Side-chain edits in a minibinder against a mycobacterial CHAP domain-containing protein

The target was a CHAP domain-containing protein from Mycobacteriaceae.

Target sequence: MVEIATGQIGVCETANNGGIPLTRYVHPFAPGSPGVPWCAFFVSWCYLQTTGSRPPWNNPGWVQSIYAWAANNRRLVGTPLRGDMFGLGGNHIGLVARSLRDRIITVEGNTSTGCVRSNERPLTGLWFGRPK

Starting binder sequence: FSEAHAEFMRDPYGHIDAFARENGLEEKTKSMNDDEMGKFVFYAMFKFMHPNGTAEEFEKFLERMMRQ

Predicted structure:
């Protein structure tokens, strides 16, 4: 998943969550959808590209659905590893590209700049889910 | 976020399973769907962080954690 996600760095939305993120990440799961927040769709798309299969969570566009799947399938983990998902409650989700002692390097869609980008995040307030 | 949150997340199933046992909910958790389990885990987390927390306080916590 991380390799696929890293290849998307620099893909940016237009106004109102439109443009390439809408057509590339959202429409494979929700054809004809208007511009919507797409961080969960991005993770779901990376899963699809990596595995060739649709994600196991019920709603590919909802962070909460991915969290709920991880919780119910005993896929929450305490120590993040490369390839894990990270989340901020039900509000945002991305991928762990590298795990450091007290922080992670990420790849995330629908960031504050409206792009796919890499960030450095402290572990505070994050949950981690192992998709495989 | 508190040290309690970090402790919970360091071993989530250790804390979740203990909470279910303490409340006689072990069998009920076996039949939960994803949405029910997600809410249950947030409740277990909330009570771990705030043992004396009220139902109103939990609803506010849940709103923060489950935004779409």
């Amino acid at each position: 998943m991380v390799e696929i996600a890293t290849g998307q760095i620099g893909v940016c939305e237009t106004a109102n969550n439109g443009g390439i993120p809408l057509t590339r990440y959202v429409h494979p799961f929700a054809p004809g959808s208007p511009g919507v927040p797409w961080c969960a769709f991005f993770v779901s798309w990376c899963y699809l590209q990596t595995t060739g299969s649709r994600p196991p969570w019920n709603n590919p566009g909802w962070v909460q659905s991915i969290y709920a799947w991880a919780a119910n399938n005993r896929r929450l983990v305490g120590t993040p590893l490369r390839g894990d998902m990270f989340g901020l409650g039900g509000n945002h989700i991305g991928l762990v590209a590298r795990s450091l002692r007290d922080r992670i390097i990420t790849v995330e869609g629908n960031t504050s700049t409206g792009c796919v980008r890499s960030n450095e995040r402290p572990l505070t307030g994050l949950w981690f889910g192992r998709p495989k | 976020f508190s040290e309690a949150h970090a402790e919970f997340m360091r071993d989530p199933y250790g804390h979740i399973d203990a909470f279910a046992r303490e409340n006689g909910l072990e069998e009920k958790t076996k039949s939960m769907n994803d949405d029910e389990m997600g809410k249950f885990v947030f409740y277990a987390m909330f009570k771990f962080m705030h043992p004396n927390g009220t139902a109103e306080e939990f609803e506010k916590f849940l709103e923060r954690m489950m935004r779409q």

All structures and binding effects described here were computed, and would need confirmation by experiment.

The first mutant changed the binder from P to I at position 12 and M to G at position 45. In the starting design, the initial baseline, P12 in helix 2 rested against target L76, and M45 in helix 4 grazed target Y67. Predicted binding strength was far lower than for the baseline. No reliable bound arrangement emerged. Proline may have shaped its helix, or glycine may have destabilised helix 4, but the two effects could not be separated.

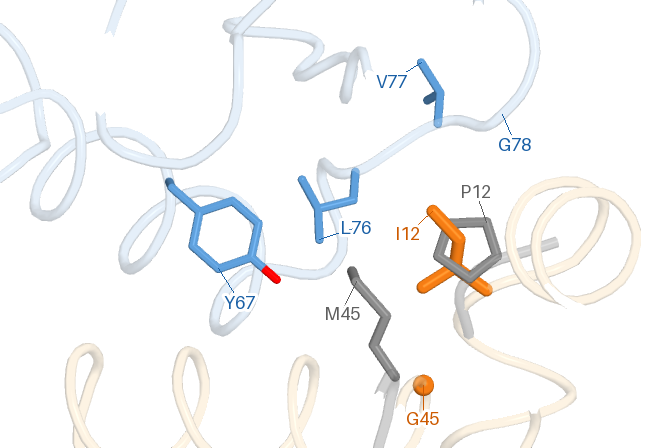
P to I at position 12 and M to G at position 45 near target Y67 and L76, with old side chains gray, new ones orange and target residues blue. The close-ups each come from a single predicted structure, whose polar contacts are dashed; the discussion ignores those that don't recur across predictions.

The second mutant combined D to L at position 34 with Q to V at position 68. Binder D34, in helix 4, lay against target A68 and W69 and hydrogen-bonded to target N72, while the binder's terminal Q68 brushed target G90. This mutant was assessed as binding much less strongly than the baseline in the model. Its placement was uncertain. Leucine cannot supply aspartate's side-chain hydrogen bond, a plausible cause, although the terminal edit may have contributed.

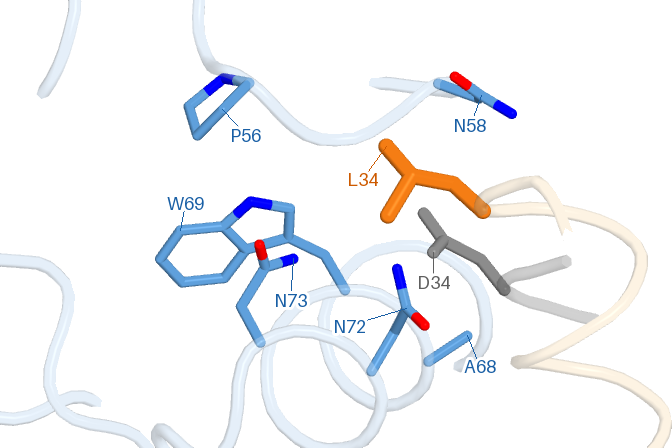
D to L at position 34, beside target A68, W69, N72 and N73.

Next came V to I at position 41 and Q to F at position 68. Binder V41, in helix 4, lightly touched target Y67 and A71, as binder Q68 did target G90. The pair gave a large predicted loss of affinity, with no dependable complex to inspect. Either larger side chain might have crowded its surroundings.

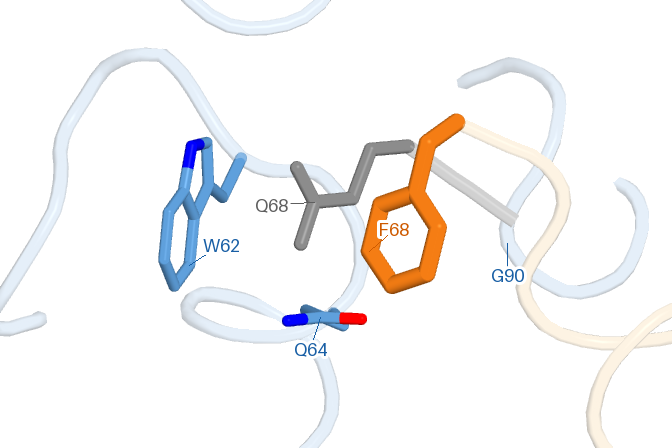
Q to F at position 68, with target W62, Q64 and G90.

The fourth mutant altered helix 4 with M to F at position 37 and V to M at position 41. Binder M37 sat against target A71 and N72, close to where the valine skimmed target Y67 and A71. The mutant was expected to show stronger binding than the baseline, and both edits were carried forward. Binder F37 kept the same partners, M41 additionally grazed target L76, and binder Y13 gained a hydrogen bond to the backbone of target R74. An aromatic ring and a longer, flexible neighbour may together have fitted this surface better.

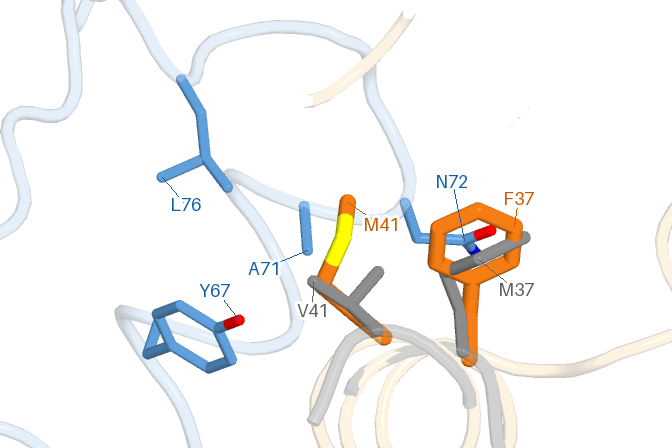
M to F at position 37 and V to M at position 41, facing target Y67, A71, N72 and L76.

The fifth mutant carried D to E at position 17 and R to M at position 64. Binder D17, in helix 2, formed a salt bridge with target R74, and the backbone of binder R64, in helix 5, hydrogen-bonded to target N91. With these edits, the modelled complex seemed more loosely bound than the baseline. Both interactions survived, so the contacts did not explain the decline.

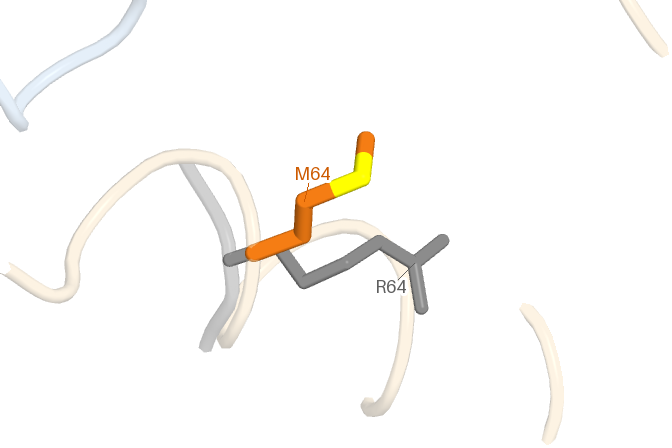
R to M at position 64, with no target residue near enough to draw.

The edit N to S at position 33 concerned a binder loop residue that only just reached target N72. Under this edit, interaction with the target was predicted to be essentially unaffected, and the baseline was kept. Serine made the same glancing contact, suggesting that the amide was dispensable.

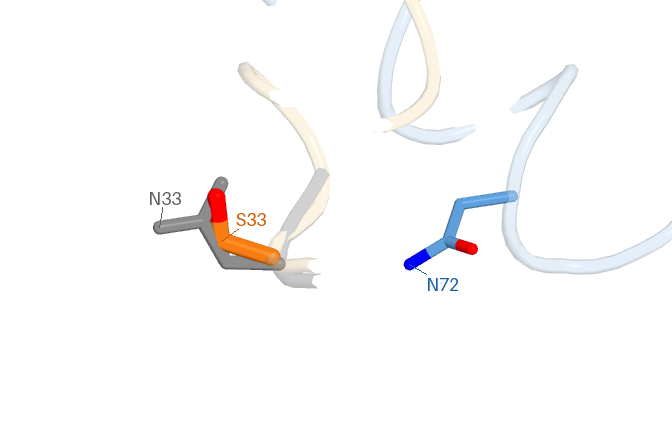
N to S at position 33, next to target N72.

The seventh mutant paired D to N at position 17 with M to L at position 65. Binder D17 bridged to target R74, while M65, in the binder's helix 5, leaned on target G89 and shared a backbone hydrogen bond with target G90. Computed binding strength fell far below that of the baseline. The binder could not be placed with confidence. Neutralising the aspartate would remove the charge pairing, though branched leucine might also have fitted poorly against the target's glycine loop.

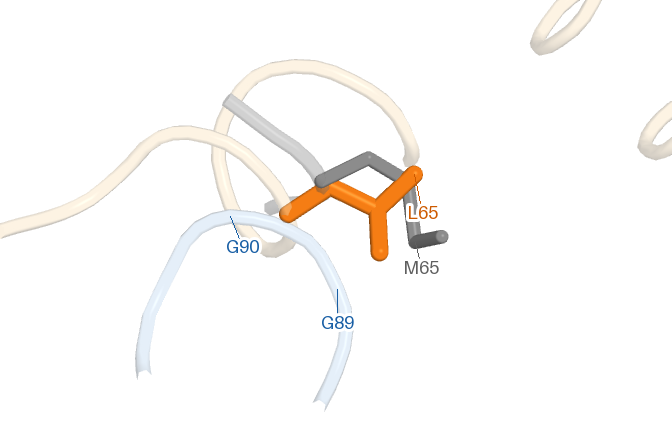
M to L at position 65, alongside target G89 and G90.

The eighth mutant introduced M to I at position 41 and R to S at position 67. Binder M41 lightly contacted target Y67, A71 and L76, and R67, in the binder's tail, brushed target Q64, G90 and N91. The prediction was that it bound much less strongly than the baseline. No trustworthy arrangement was found. Isoleucine at position 41 had again accompanied a large loss, hinting at an unsuitable shape, but it had a partner edit each time.

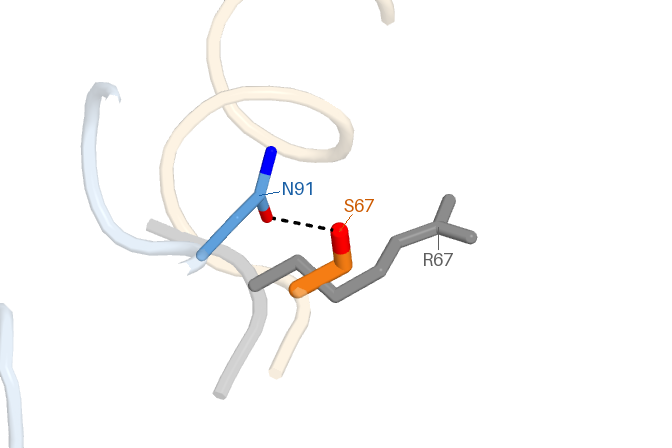
R to S at position 67, near target N91.

The edit G to K at position 14 replaced a residue in binder helix 2 that had no persistent target contact. It gave a predicted gain in affinity and entered the baseline. Lysine made no lasting contact either, but binder F42 now rested on target Q64, while binder M65 lost its packing against target G89. The benefit was probably indirect: lysine favours a helix more than glycine does, and may have steadied the segment bearing binder Y13 and D17.

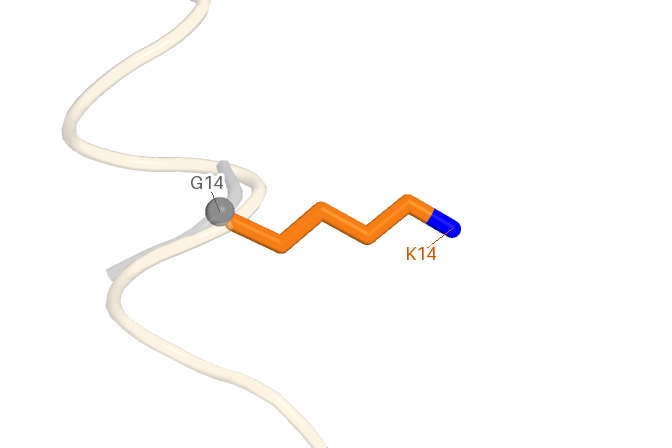
G to K at position 14, with no target residue within drawing distance.

The tenth mutant changed Y to W at position 13. Binder Y13, in helix 2, lay against target A71, R74 and L76 and hydrogen-bonded to the target backbone at A70, A71, R74, R75 and L76. Much weaker binding than the baseline was expected of this mutant. Its position on the target was unresolved. Tryptophan is bulkier and lacks the hydroxyl, so it probably could not reproduce tyrosine's fit against this stretch of backbone.

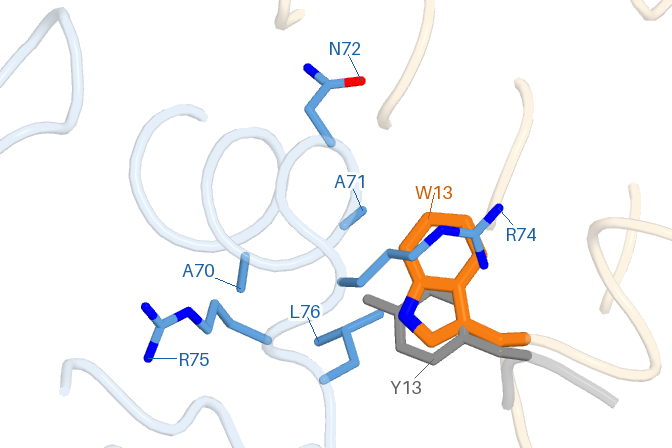
Y to W at position 13, among target A70, A71, R74, R75 and L76.

The following mutant joined R to Q at position 10 with N to D at position 33. Binder R10, in helix 1, grazed target G78, and binder N33 grazed target N72. With both edits, the computed complex seemed about as tightly bound as the baseline, which was retained. The faint contacts persisted, suggesting that these peripheral sites tolerated a shift in charge.

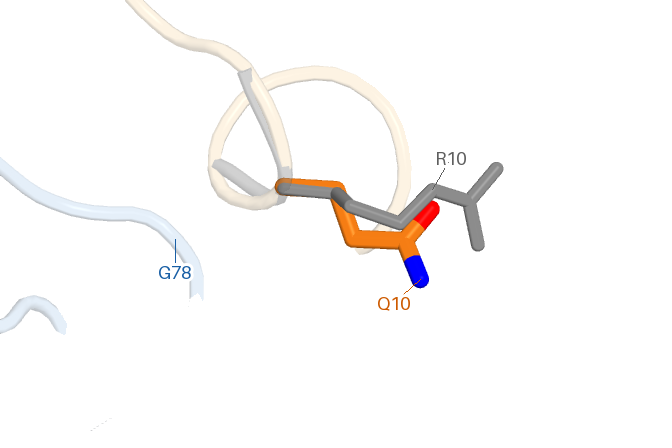
R to Q at position 10, close to target G78.

The twelfth mutant carried N to L at position 33 and M to N at position 66. The binder's N33 scarcely met target N72, whereas its M66, in helix 5, pressed against target Q64. Under these edits, interaction was predicted to be strongly disfavoured relative to the baseline. Both new residues kept those contacts, but binder F42 no longer rested on target Q64. A shorter, polar residue at position 66 may have loosened this patch, although leucine at position 33, where only polar residues had been tried before, could also have been costly.

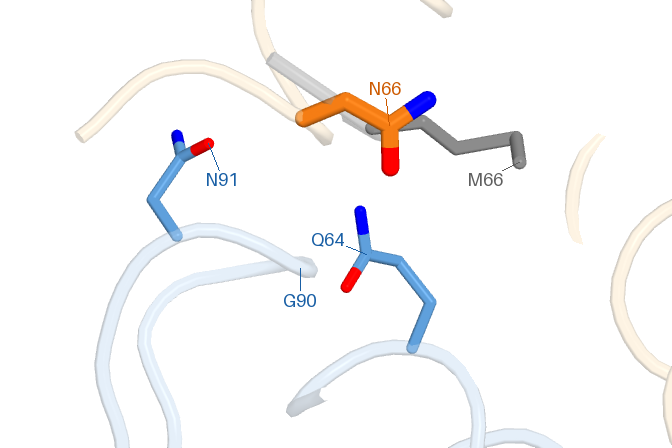
M to N at position 66, with target Q64, G90 and N91.

Then came M to L at position 9 and K to I at position 39. Binder M9, in helix 1, lay on target W127, and binder K39, in helix 4, had no stable target contact. Predicted binding strength was higher than for the baseline, and both edits were adopted. Binder L9 met target G125 as well as W127, and binder I39 brushed target Q64. Elsewhere, binder F1 reached target T124 and binder D34 gained a hydrogen bond to target N73, while binder H5 lost its packing with target G125 and binder M32 its backbone hydrogen bond to target N72. Better nonpolar packing may have outweighed these losses, but neither edit could be credited alone.

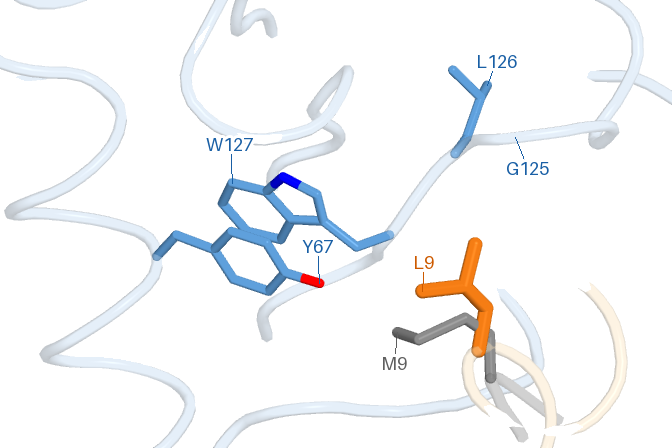
M to L at position 9, facing target G125, L126 and W127.

The edit Y to R at position 13 returned to the binder tyrosine that nestled against target A71, R74 and L76 and bonded to the surrounding backbone. As modelled, this mutant bound far less strongly than the baseline. It yielded no convincing complex. Arginine can donate hydrogen bonds, but lacks the ring and would bring positive charge near target R74. Together with the tryptophan result, this suggested a need for tyrosine's particular shape and hydroxyl.

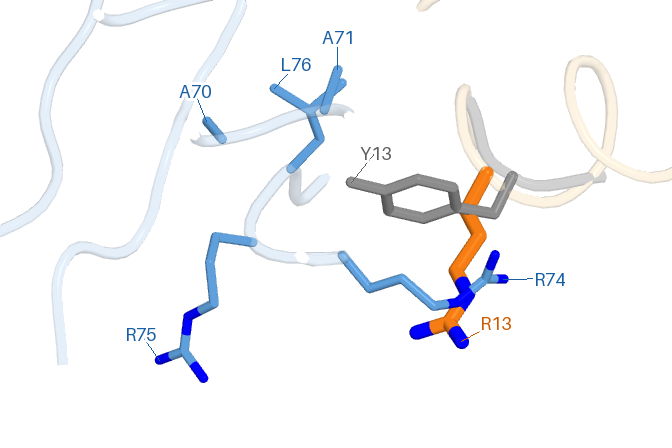
Y to R at position 13, overlaid on the earlier design's pose, with target A70, A71, R74, R75 and L76.

The fifteenth mutant combined F to T at position 37 with F to M at position 42, both in helix 4. Binder F37 covered target A71 and N72, and binder F42 covered target Q64 and Y67. The result was a large loss in predicted affinity, and new contacts could not be reliably assigned. Removing both rings probably reduced packing, and threonine is also a poor helix former. Methionine had served at position 37 initially, so a ring there was not indispensable.

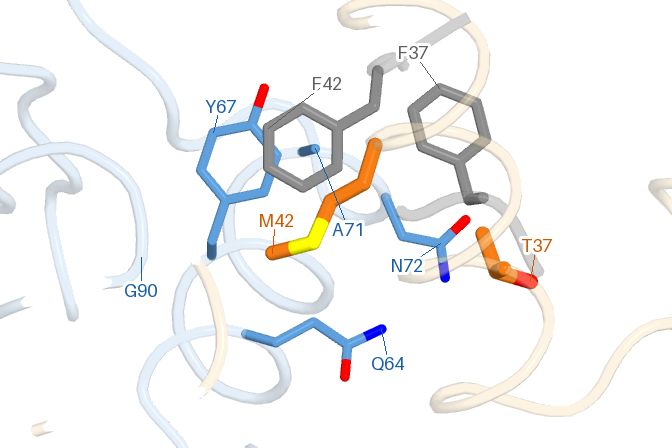
F to T at position 37 and F to M at position 42, opposite target Q64, Y67, A71 and N72.

The edit D to S at position 35 altered a residue of binder helix 4 that made only glancing contact with target N58, S65 and A68. The mutant was expected to show much weaker binding than the baseline. Serine reached only target A68, and binder D34 lost its hydrogen bond to target N73, although binder H5 regained its packing with target G125. The aspartate's charge or reach may have helped position the helix, but these modest changes did not fully explain so large an effect.

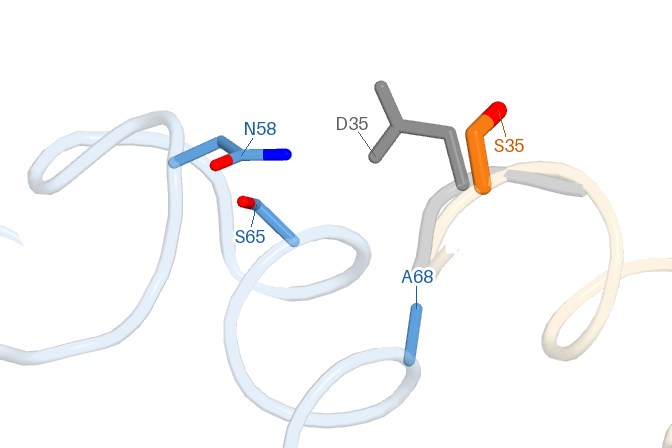
D to S at position 35, near target N58, S65 and A68.

Another mutant changed F to Y at position 1, where the binder's N-terminal ring rested on target T124 and G125. With this edit, the modelled complex seemed about as tightly bound as the baseline, and phenylalanine was kept. Tyrosine had the same partners, suggesting that the ring supplied the contact and the hydroxyl added little.

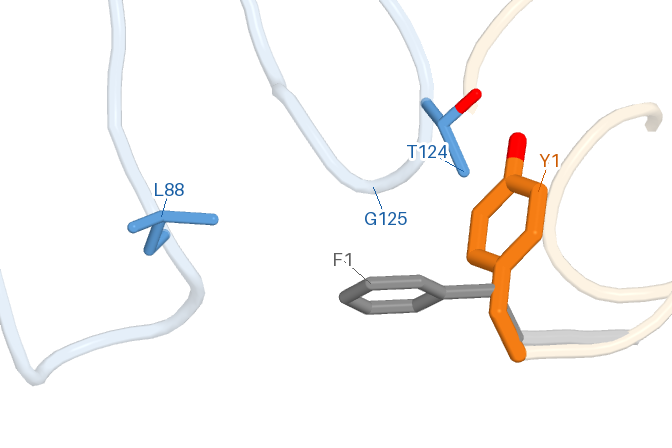
F to Y at position 1, beside target L88, T124 and G125.

The best design overall was the thirteenth mutant, which had a confidently modelled interface and was predicted to bind far better than the start. It carried M to L at position 9, G to K at position 14, M to F at position 37, K to I at position 39 and V to M at position 41.

Final binder sequence: FSEAHAEFLRDPYKHIDAFARENGLEEKTKSMNDDEFGIFMFYAMFKFMHPNGTAEEFEKFLERMMRQ

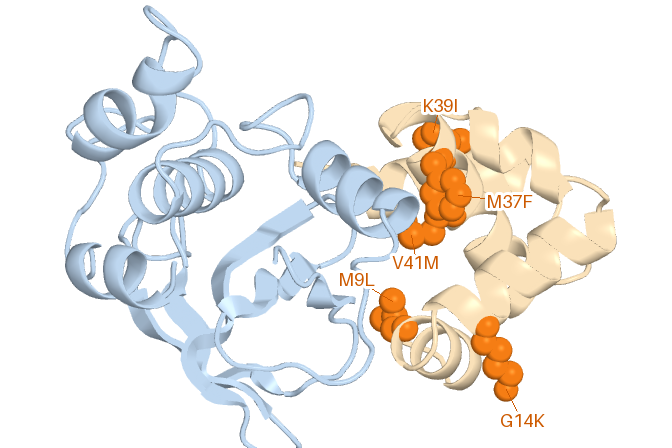
The whole final complex, with the target pale blue, the binder pale orange and side chains that differ from the start as orange spheres.

The predictions most clearly favoured tyrosine at binder position 13, against the target backbone around A70 to L76, and aspartate at binder position 35, despite its sparse contacts. Helix 2 fared best with proline at 12 against target L76, lysine rather than glycine at 14, and aspartate at 17 paired with target R74. In helix 4, the favoured combination was aspartate at 34 for target N72 and N73, isoleucine at 39, and the large nonpolar F37, M41 and F42 across target Q64, Y67, A71 and N72. On one flank, a ring at binder position 1 and leucine at 9 covered target T124, G125 and W127. On the other, binder M66 met target Q64, while the backbone of binder R64, M65 and R67 engaged target G90 and N91.

The predictions argued against tryptophan or arginine at binder position 13 and serine at 35. Less certainly, because the edits came in pairs, they disfavoured removing the acids at 17 or 34, placing isoleucine at 41, and shrinking the nonpolar side chains at 37, 42, 45 or 66. Tyrosine at position 1 and the polar replacements tried at 10 and 33 were tolerated without a predicted gain.